The target is the protein component of bacterial ribonuclease P.

Target sequence: MEADGIGREEGQEVGAGAHARRFPKAERLRRSGDIQLVLSRGSRHSLGGMQLLTAERPGRAGTRAGFIVKRKLGCACMRNLMKRRMREAYRDVKHRLGPGRDLVVSATAVLDYKAVRRNLEELLARSGAIENHGKPE

Starting nanobody, numbered sequentially along the chain: QVQLVESGGGLVRPGGSLRLSCAASGSTSNILLMGWYRQAPGKQRELVARITTSGSPQYADSVKGRFTISRDNAKNAVYLQMNSLKPEDTAVYYCNAYVRYPSGKSYWGQGTQVTVSS

Structure prediction before any mutation:
Amino acid sequence: MEADGIGREEGQEVGAGAHARRFPKAERLRRSGDIQLVLSRGSRHSLGGMQLLTAERPGRAGTRAGFIVKRKLGCACMRNLMKRRMREAYRDVKHRLGPGRDLVVSATAVLDYKAVRRNLEELLARSGAIENHGKPE
Amino acid sequence: QVQLVESGGGLVRPGGSLRLSCAASGSTSNILLMGWYRQAPGKQRELVARITTSGSPQYADSVKGRFTISRDNAKNAVYLQMNSLKPEDTAVYYCNAYVRYPSGKSYWGQGTQVTVSS
Repeated sequence: MEADGIGREEGQEVGAGAHARRFPKAERLRRSGDIQLVLSRGSRHSLGGMQLLTAERPGRAGTRAGFIVKRKLGCACMRNLMKRRMREAYRDVKHRLGPGRDLVVSATAVLDYKAVRRNLEELLARSGAIENHGKPE
Repeated sequence: QVQLVESGGGLVRPGGSLRLSCAASGSTSNILLMGWYRQAPGKQRELVARITTSGSPQYADSVKGRFTISRDNAKNAVYLQMNSLKPEDTAVYYCNAYVRYPSGKSYWGQGTQVTVSS
């Protein structure tokens, strides 16, 4: 059923209605060297068992994100669950972010999706990453 | 649905002070950020100051040390104390509220003119 596409007037993007919230490879921070640079030199913000590290990339159009879960958080299944929750929360908010940053989102505790979502939004706000869309009036 | 009511703009001499106020009403429980943007004629709108519900402020470099943003969560209000005003601070100042997911919308006040001139 294409209720999302119909409700959003996205006829020309049939099947691609969810495409705007995809997490393509170009937006992923995957290389260990790039991740290490953010971990070593980035600005750190912490909240409720999560951390956000940010590093600026002047001149770059897009923001990239990587997700880390510490081994001591739990078994592989719990770590994968937490990575998935963080990625899904990020996909829901990434369209609100400004360009030109590398981000690392990490977890040190198991959190449900609502907590992950709220913590991520607060951390992004504190870091200055949220860009206003829309006009005065 | 958030409505923003601004006050405190006006005309001042260089070196003077003004205090802007903005109160939010309506569906305010999910406001994540409130703050002030400004736009001078012929220029792009720019952030002046924003503050999270937890009290973490962010300032434009051009106003650091001169402007102070504060928030009263019980009143859903934000205040901008502007000291040591300069002619380049002349602009229309807009209150803004950003509402967290799932809305993700920004709401804007009507704007208040701040004019700094001799």

All structures and binding changes below were predicted by a model, and none was measured.

The first design carried S106D, replacing a CDR3 serine that hydrogen-bonded to target N132. Against the starting nanobody, the initial reference, it was predicted to be strongly detrimental. The model found no reliable binding pose, so the cause remained unclear.

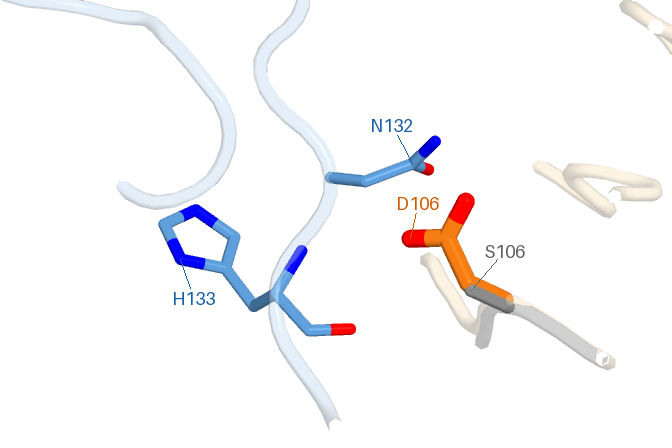
S106D overlaid on the reference pose near target N132 and H133, with the old side chain gray, the new one orange and target residues blue. The close-ups each come from a single predicted structure, whose polar contacts are dashed; the discussion ignores those that don't recur across predictions.

L32Y changed a CDR1 leucine that packed against the target helix at E121, E122 and A125. This design fell far below the reference in predicted binding. It could not be placed with confidence, perhaps because tyrosine was too bulky to lie against the helix.

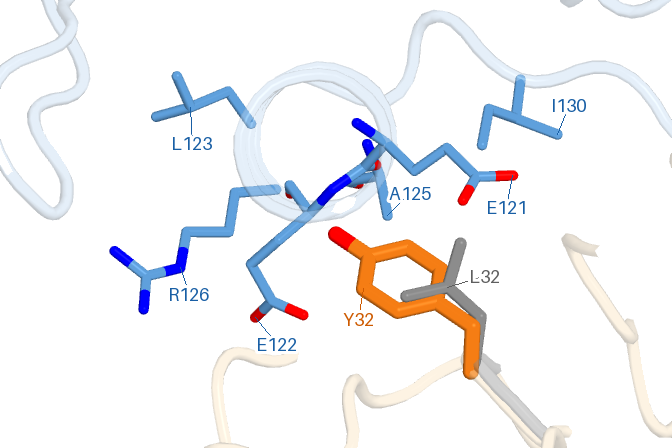
L32Y overlaid on the reference pose near target E121, E122, A125 and R126.

L32F/Y101L altered the same leucine and a CDR3 tyrosine, which packed on target D92 and R117 and hydrogen-bonded to E121 through its backbone. With both applied, expected binding was sharply reduced, and no dependable pose emerged. A ring at position 32 was again suspect, but the two effects could not be separated.

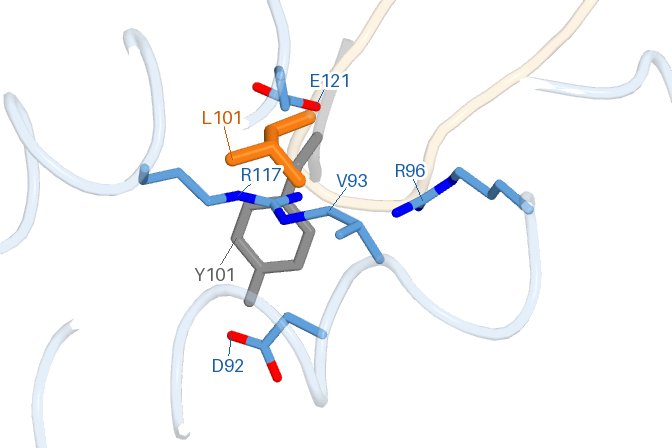
Y101L overlaid on the reference pose near target D92, R96, R117 and E121.

T53L replaced a CDR2 threonine that only grazed target E122. It seemed unfavorable to predicted binding. The leucine found no lasting contact, and although binder R100 gained packing on target E121, Y101 lost its D92 contact and its backbone bond to E121. The cost probably came indirectly, through CDR3.

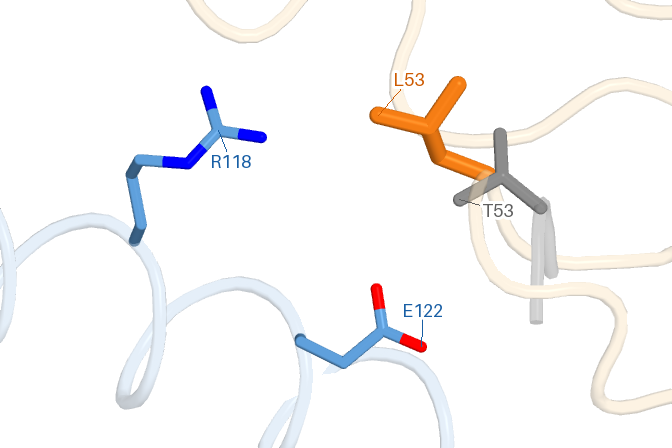
T53L near target R118 and E122.

Y98E removed a CDR3 tyrosine that hydrogen-bonded to target R96 and packed on R96 and I130. In the model, it left the nanobody much worse at binding, with no convincing pose. Glutamate could in principle pair with arginine, but apparently could not replace the ring's packing.

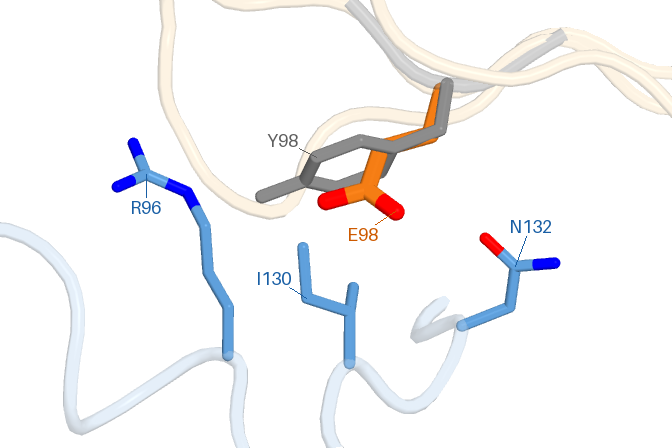
Y98E overlaid on the reference pose near target R96, I130 and N132.

T52N/S106H changed the serine bonded to target N132 and a CDR2 threonine that hydrogen-bonded to target E122 and packed on A125. The pair was predicted to be highly detrimental. No pose was trustworthy, and either mutation could have been responsible.

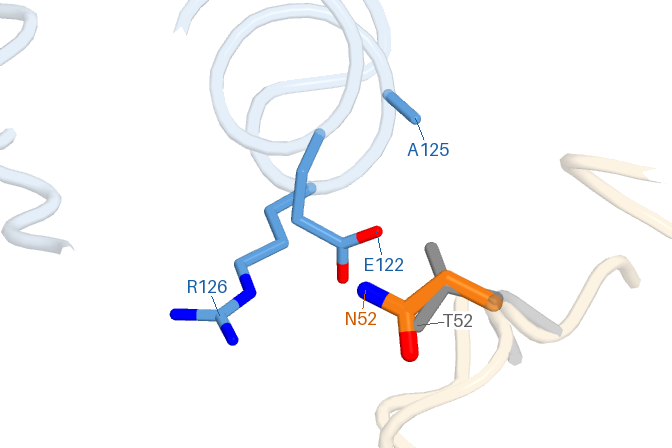
T52N overlaid on the reference pose near target E122, A125 and R126.

T52Q/G104R changed that threonine again, along with a CDR3 glycine that brushed target R96. This design greatly underperformed the reference in computed binding and had no settled pose. An arginine beside R96 might have been repelled, but its share of the loss was unknown.

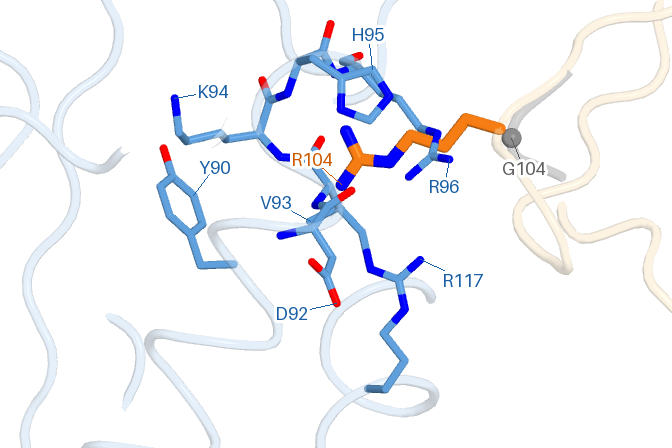
G104R overlaid on the reference pose near target D92, H95, R96 and R117.

T52Q was next made alone, at the contact with target E122 and A125. Modelled binding was again severely reduced and the pose uncertain, so this mutation sufficed without G104R. The short, branched threonine probably fitted the helix in a way that a long amide could not.

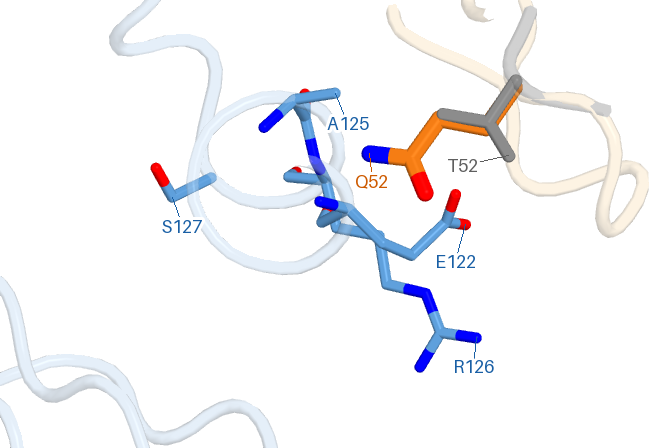
T52Q overlaid on the reference pose near target E122, A125 and R126.

Q58N/V99E changed a CDR2 glutamine that lightly touched target A125 and G128, and a CDR3 valine with no persistent contact. The pair seemed favorable to predicted binding and became the new reference. N58 skimmed target residues A125 through G128, while E99 just reached E121. Such faint contacts did not explain the gain, and neither mutation could be credited alone.

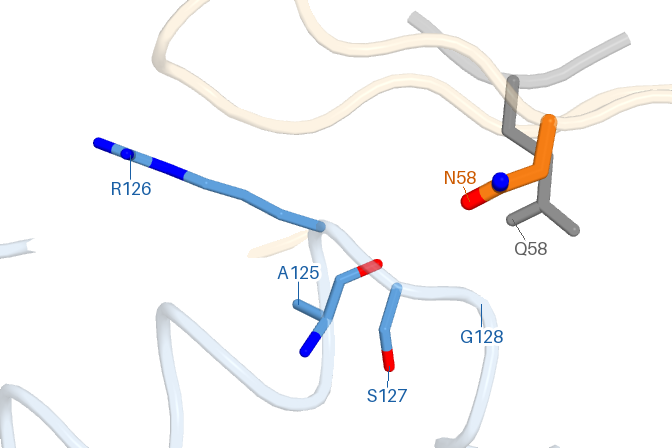
Q58N near target A125, R126, S127 and G128.

S106D was then made in this background, where the serine still hydrogen-bonded to target N132. In the model, it now left the nanobody better at binding, and it was kept in the reference. D106 formed a salt bridge with target R96, packed on H133 and hydrogen-bonded to the G134 backbone.

The surrounding contacts shifted too. Framework Y37 left target N132 to pack on H133 and bond to the E131 backbone, and framework L47 packed on E131. Binder R50 lost its bond to the I130 backbone, and L32 its packing on E122. The aspartate probably helped by both pairing with R96 and holding the target's C-terminal tail. Since it had been damaging in the starting sequence, its predicted value depended on one or both of Q58N and V99E.

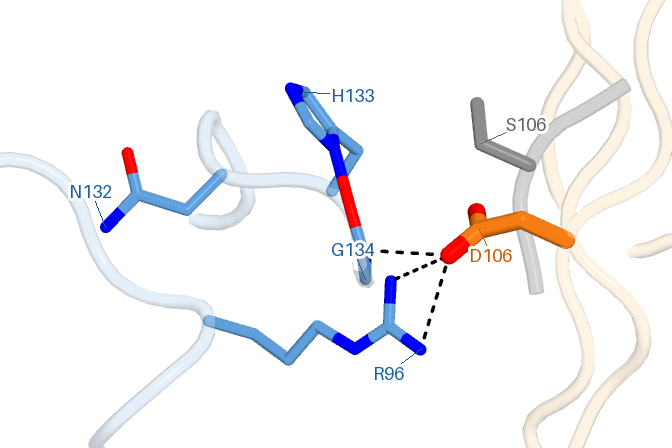
S106D near target R96, N132, H133 and G134.

R50F replaced a CDR2 arginine that now only skirted target I130, E131 and N132. It was predicted to be very detrimental, and the model could not settle on a pose. The light contacts offered little explanation, though a flexible, charged side chain may have suited this largely polar tail better than a ring.

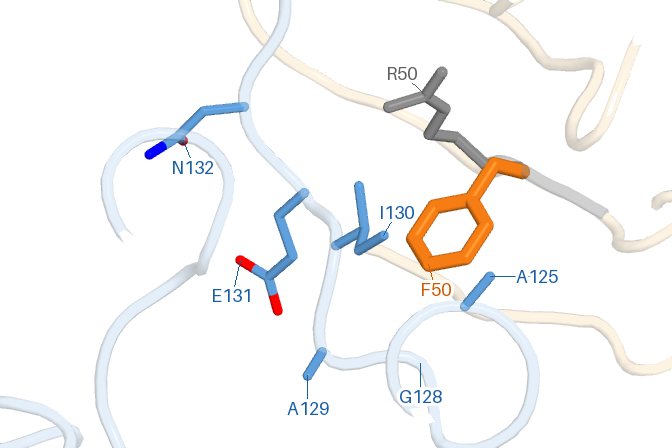
R50F overlaid on the reference pose near target I130, E131 and N132.

N58K/D106M changed the aspartate paired with target R96 and the asparagine, which by now packed on target G128 and bonded to its backbone. This design trailed the reference in predicted binding. K58 still packed on G128 and formed a salt bridge with E131, but lost the hydrogen bond and lay near the positive target R101. M106 merely packed on N132, while binder R50 gained a bond to the A125 backbone. The new interactions apparently did not repay those lost, although neither mutation was tested alone.

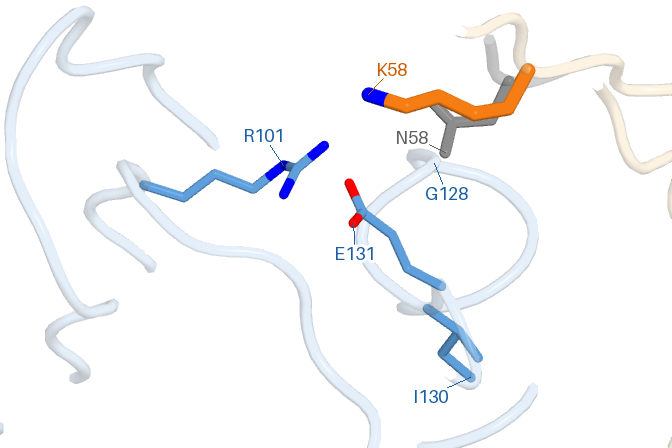
N58K near target R101, G128, I130 and E131.

D106G removed the side chain that engaged target R96, H133 and G134. With it applied, expected binding dropped steeply. Glycine kept no stable contact, and binder Y37 and L47 lost their hold on E131 and H133. Added contacts from binder L32, T52 and S54 to the helix did not compensate, supporting the idea that D106 organized the tail.

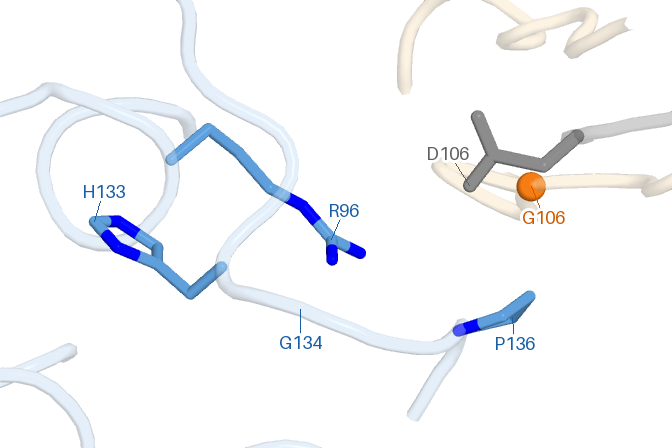
D106G near target R96, H133, G134 and P136.

Y101F took the hydroxyl from a tyrosine that now packed on target R117 and R118 and made backbone hydrogen bonds to R118 and E121. It seemed highly unfavorable to predicted binding. F101 packed on D92 and R117 and kept only the E121 bond, while Y37 and L47 slipped from E131 and H133. Much of the interface reverted toward its starting arrangement. The hydroxyl may have helped position the loop, though no bond of its own explained this.

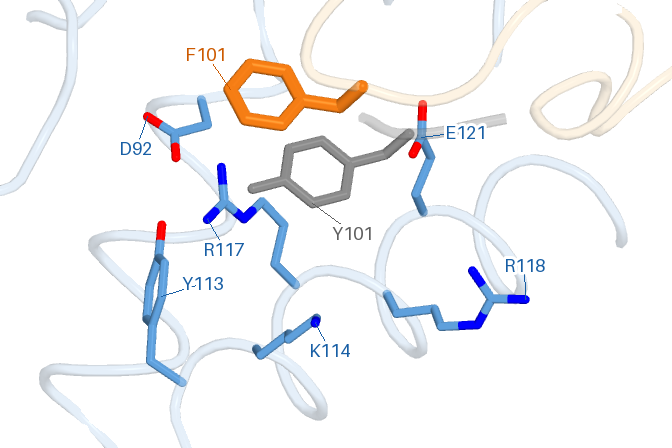
Y101F near target D92, R117, R118 and E121.

Y98D replaced the tyrosine that, in this reference, packed on target R96 and E121 and hydrogen-bonded to E121. In the model, it left the nanobody far worse at binding and without a credible pose. As with glutamate, the lost ring was a likely cause, possibly compounded by repulsion from E121.

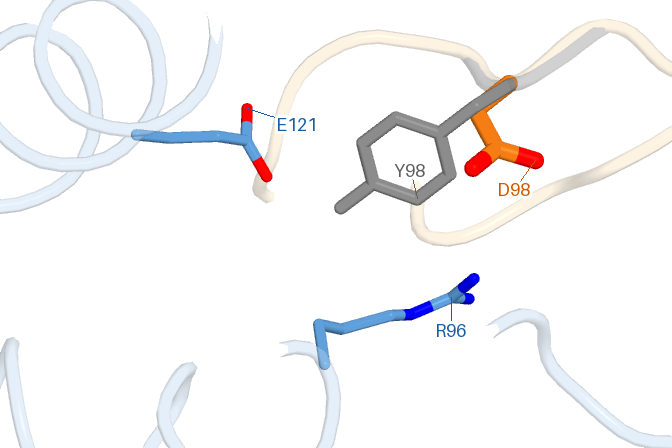
Y98D overlaid on the reference pose near target R96 and E121.

L32I rearranged the branching of the leucine that packed on target E121 and A125. It was predicted to be strongly detrimental. I32 kept E121 but lost A125, suggesting, along with L32Y, that this site required a particular shape as well as hydrophobicity.

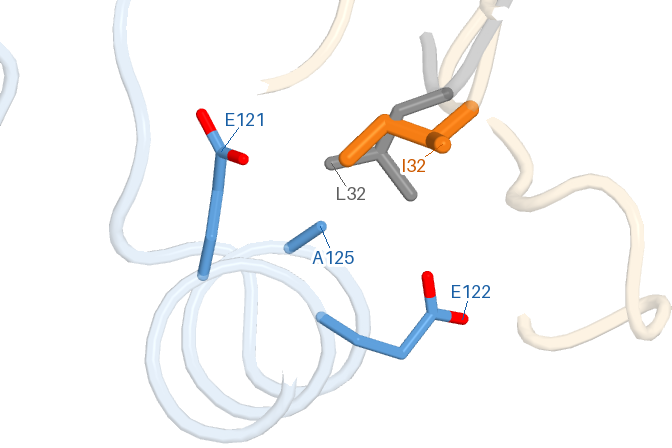
L32I near target E121, E122 and A125.

Y98A cut the tyrosine contacting target R96 and E121 back to a methyl group. This design fell far short of the reference in computed binding and had no reliable pose. Because alanine added no charge, losing the tyrosine itself probably accounted for much of the harm from the acidic replacements too.

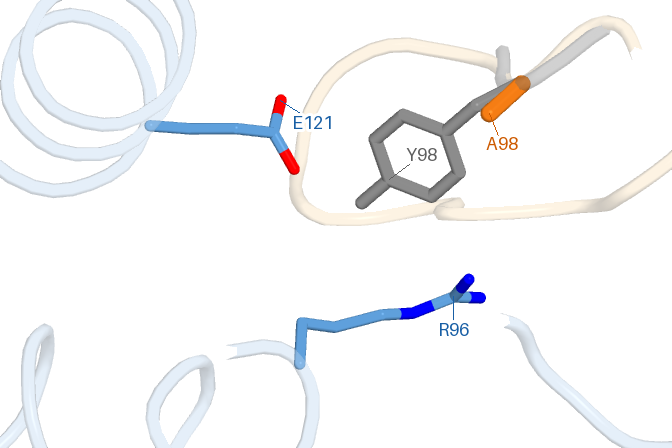
Y98A overlaid on the reference pose near target R96 and E121.

The best design overall was Q58N/V99E/S106D, which had a confidently modelled interface and was predicted to bind far better than the starting nanobody.

Final sequence: QVQLVESGGGLVRPGGSLRLSCAASGSTSNILLMGWYRQAPGKQRELVARITTSGSPNYADSVKGRFTISRDNAKNAVYLQMNSLKPEDTAVYYCNAYERYPSGKDYWGQGTQVTVSS

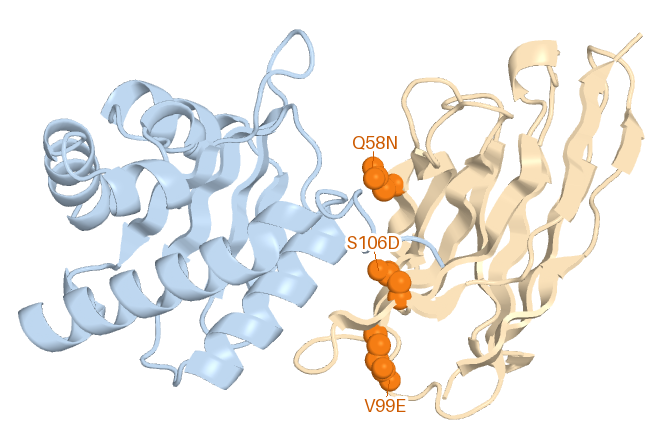
The final complex, with the target pale blue, the nanobody pale orange and side chains differing from the start as orange spheres.

For this target, the predictions favor a binder that fits closely along the helix from R117 to R126 while also engaging R96 and the C-terminal tail. On the binder, they favor leucine at 32 and threonine at 52 against target A125, tyrosine at 98 against R96 and E121, and tyrosine at 101 against R117 and R118. Aspartate at 106 is favored for linking R96 to the tail, with framework Y37 and L47 alongside, but helped only in the presence of N58 and E99.

The predictions argue against tyrosine or isoleucine at 32, glutamine at 52, leucine at 53, phenylalanine at 50 or 101, and losing the ring at 98 or the established carboxylate at 106. They also caution that conservative mutations can be costly, and that a mutation rejected in one background can succeed in another.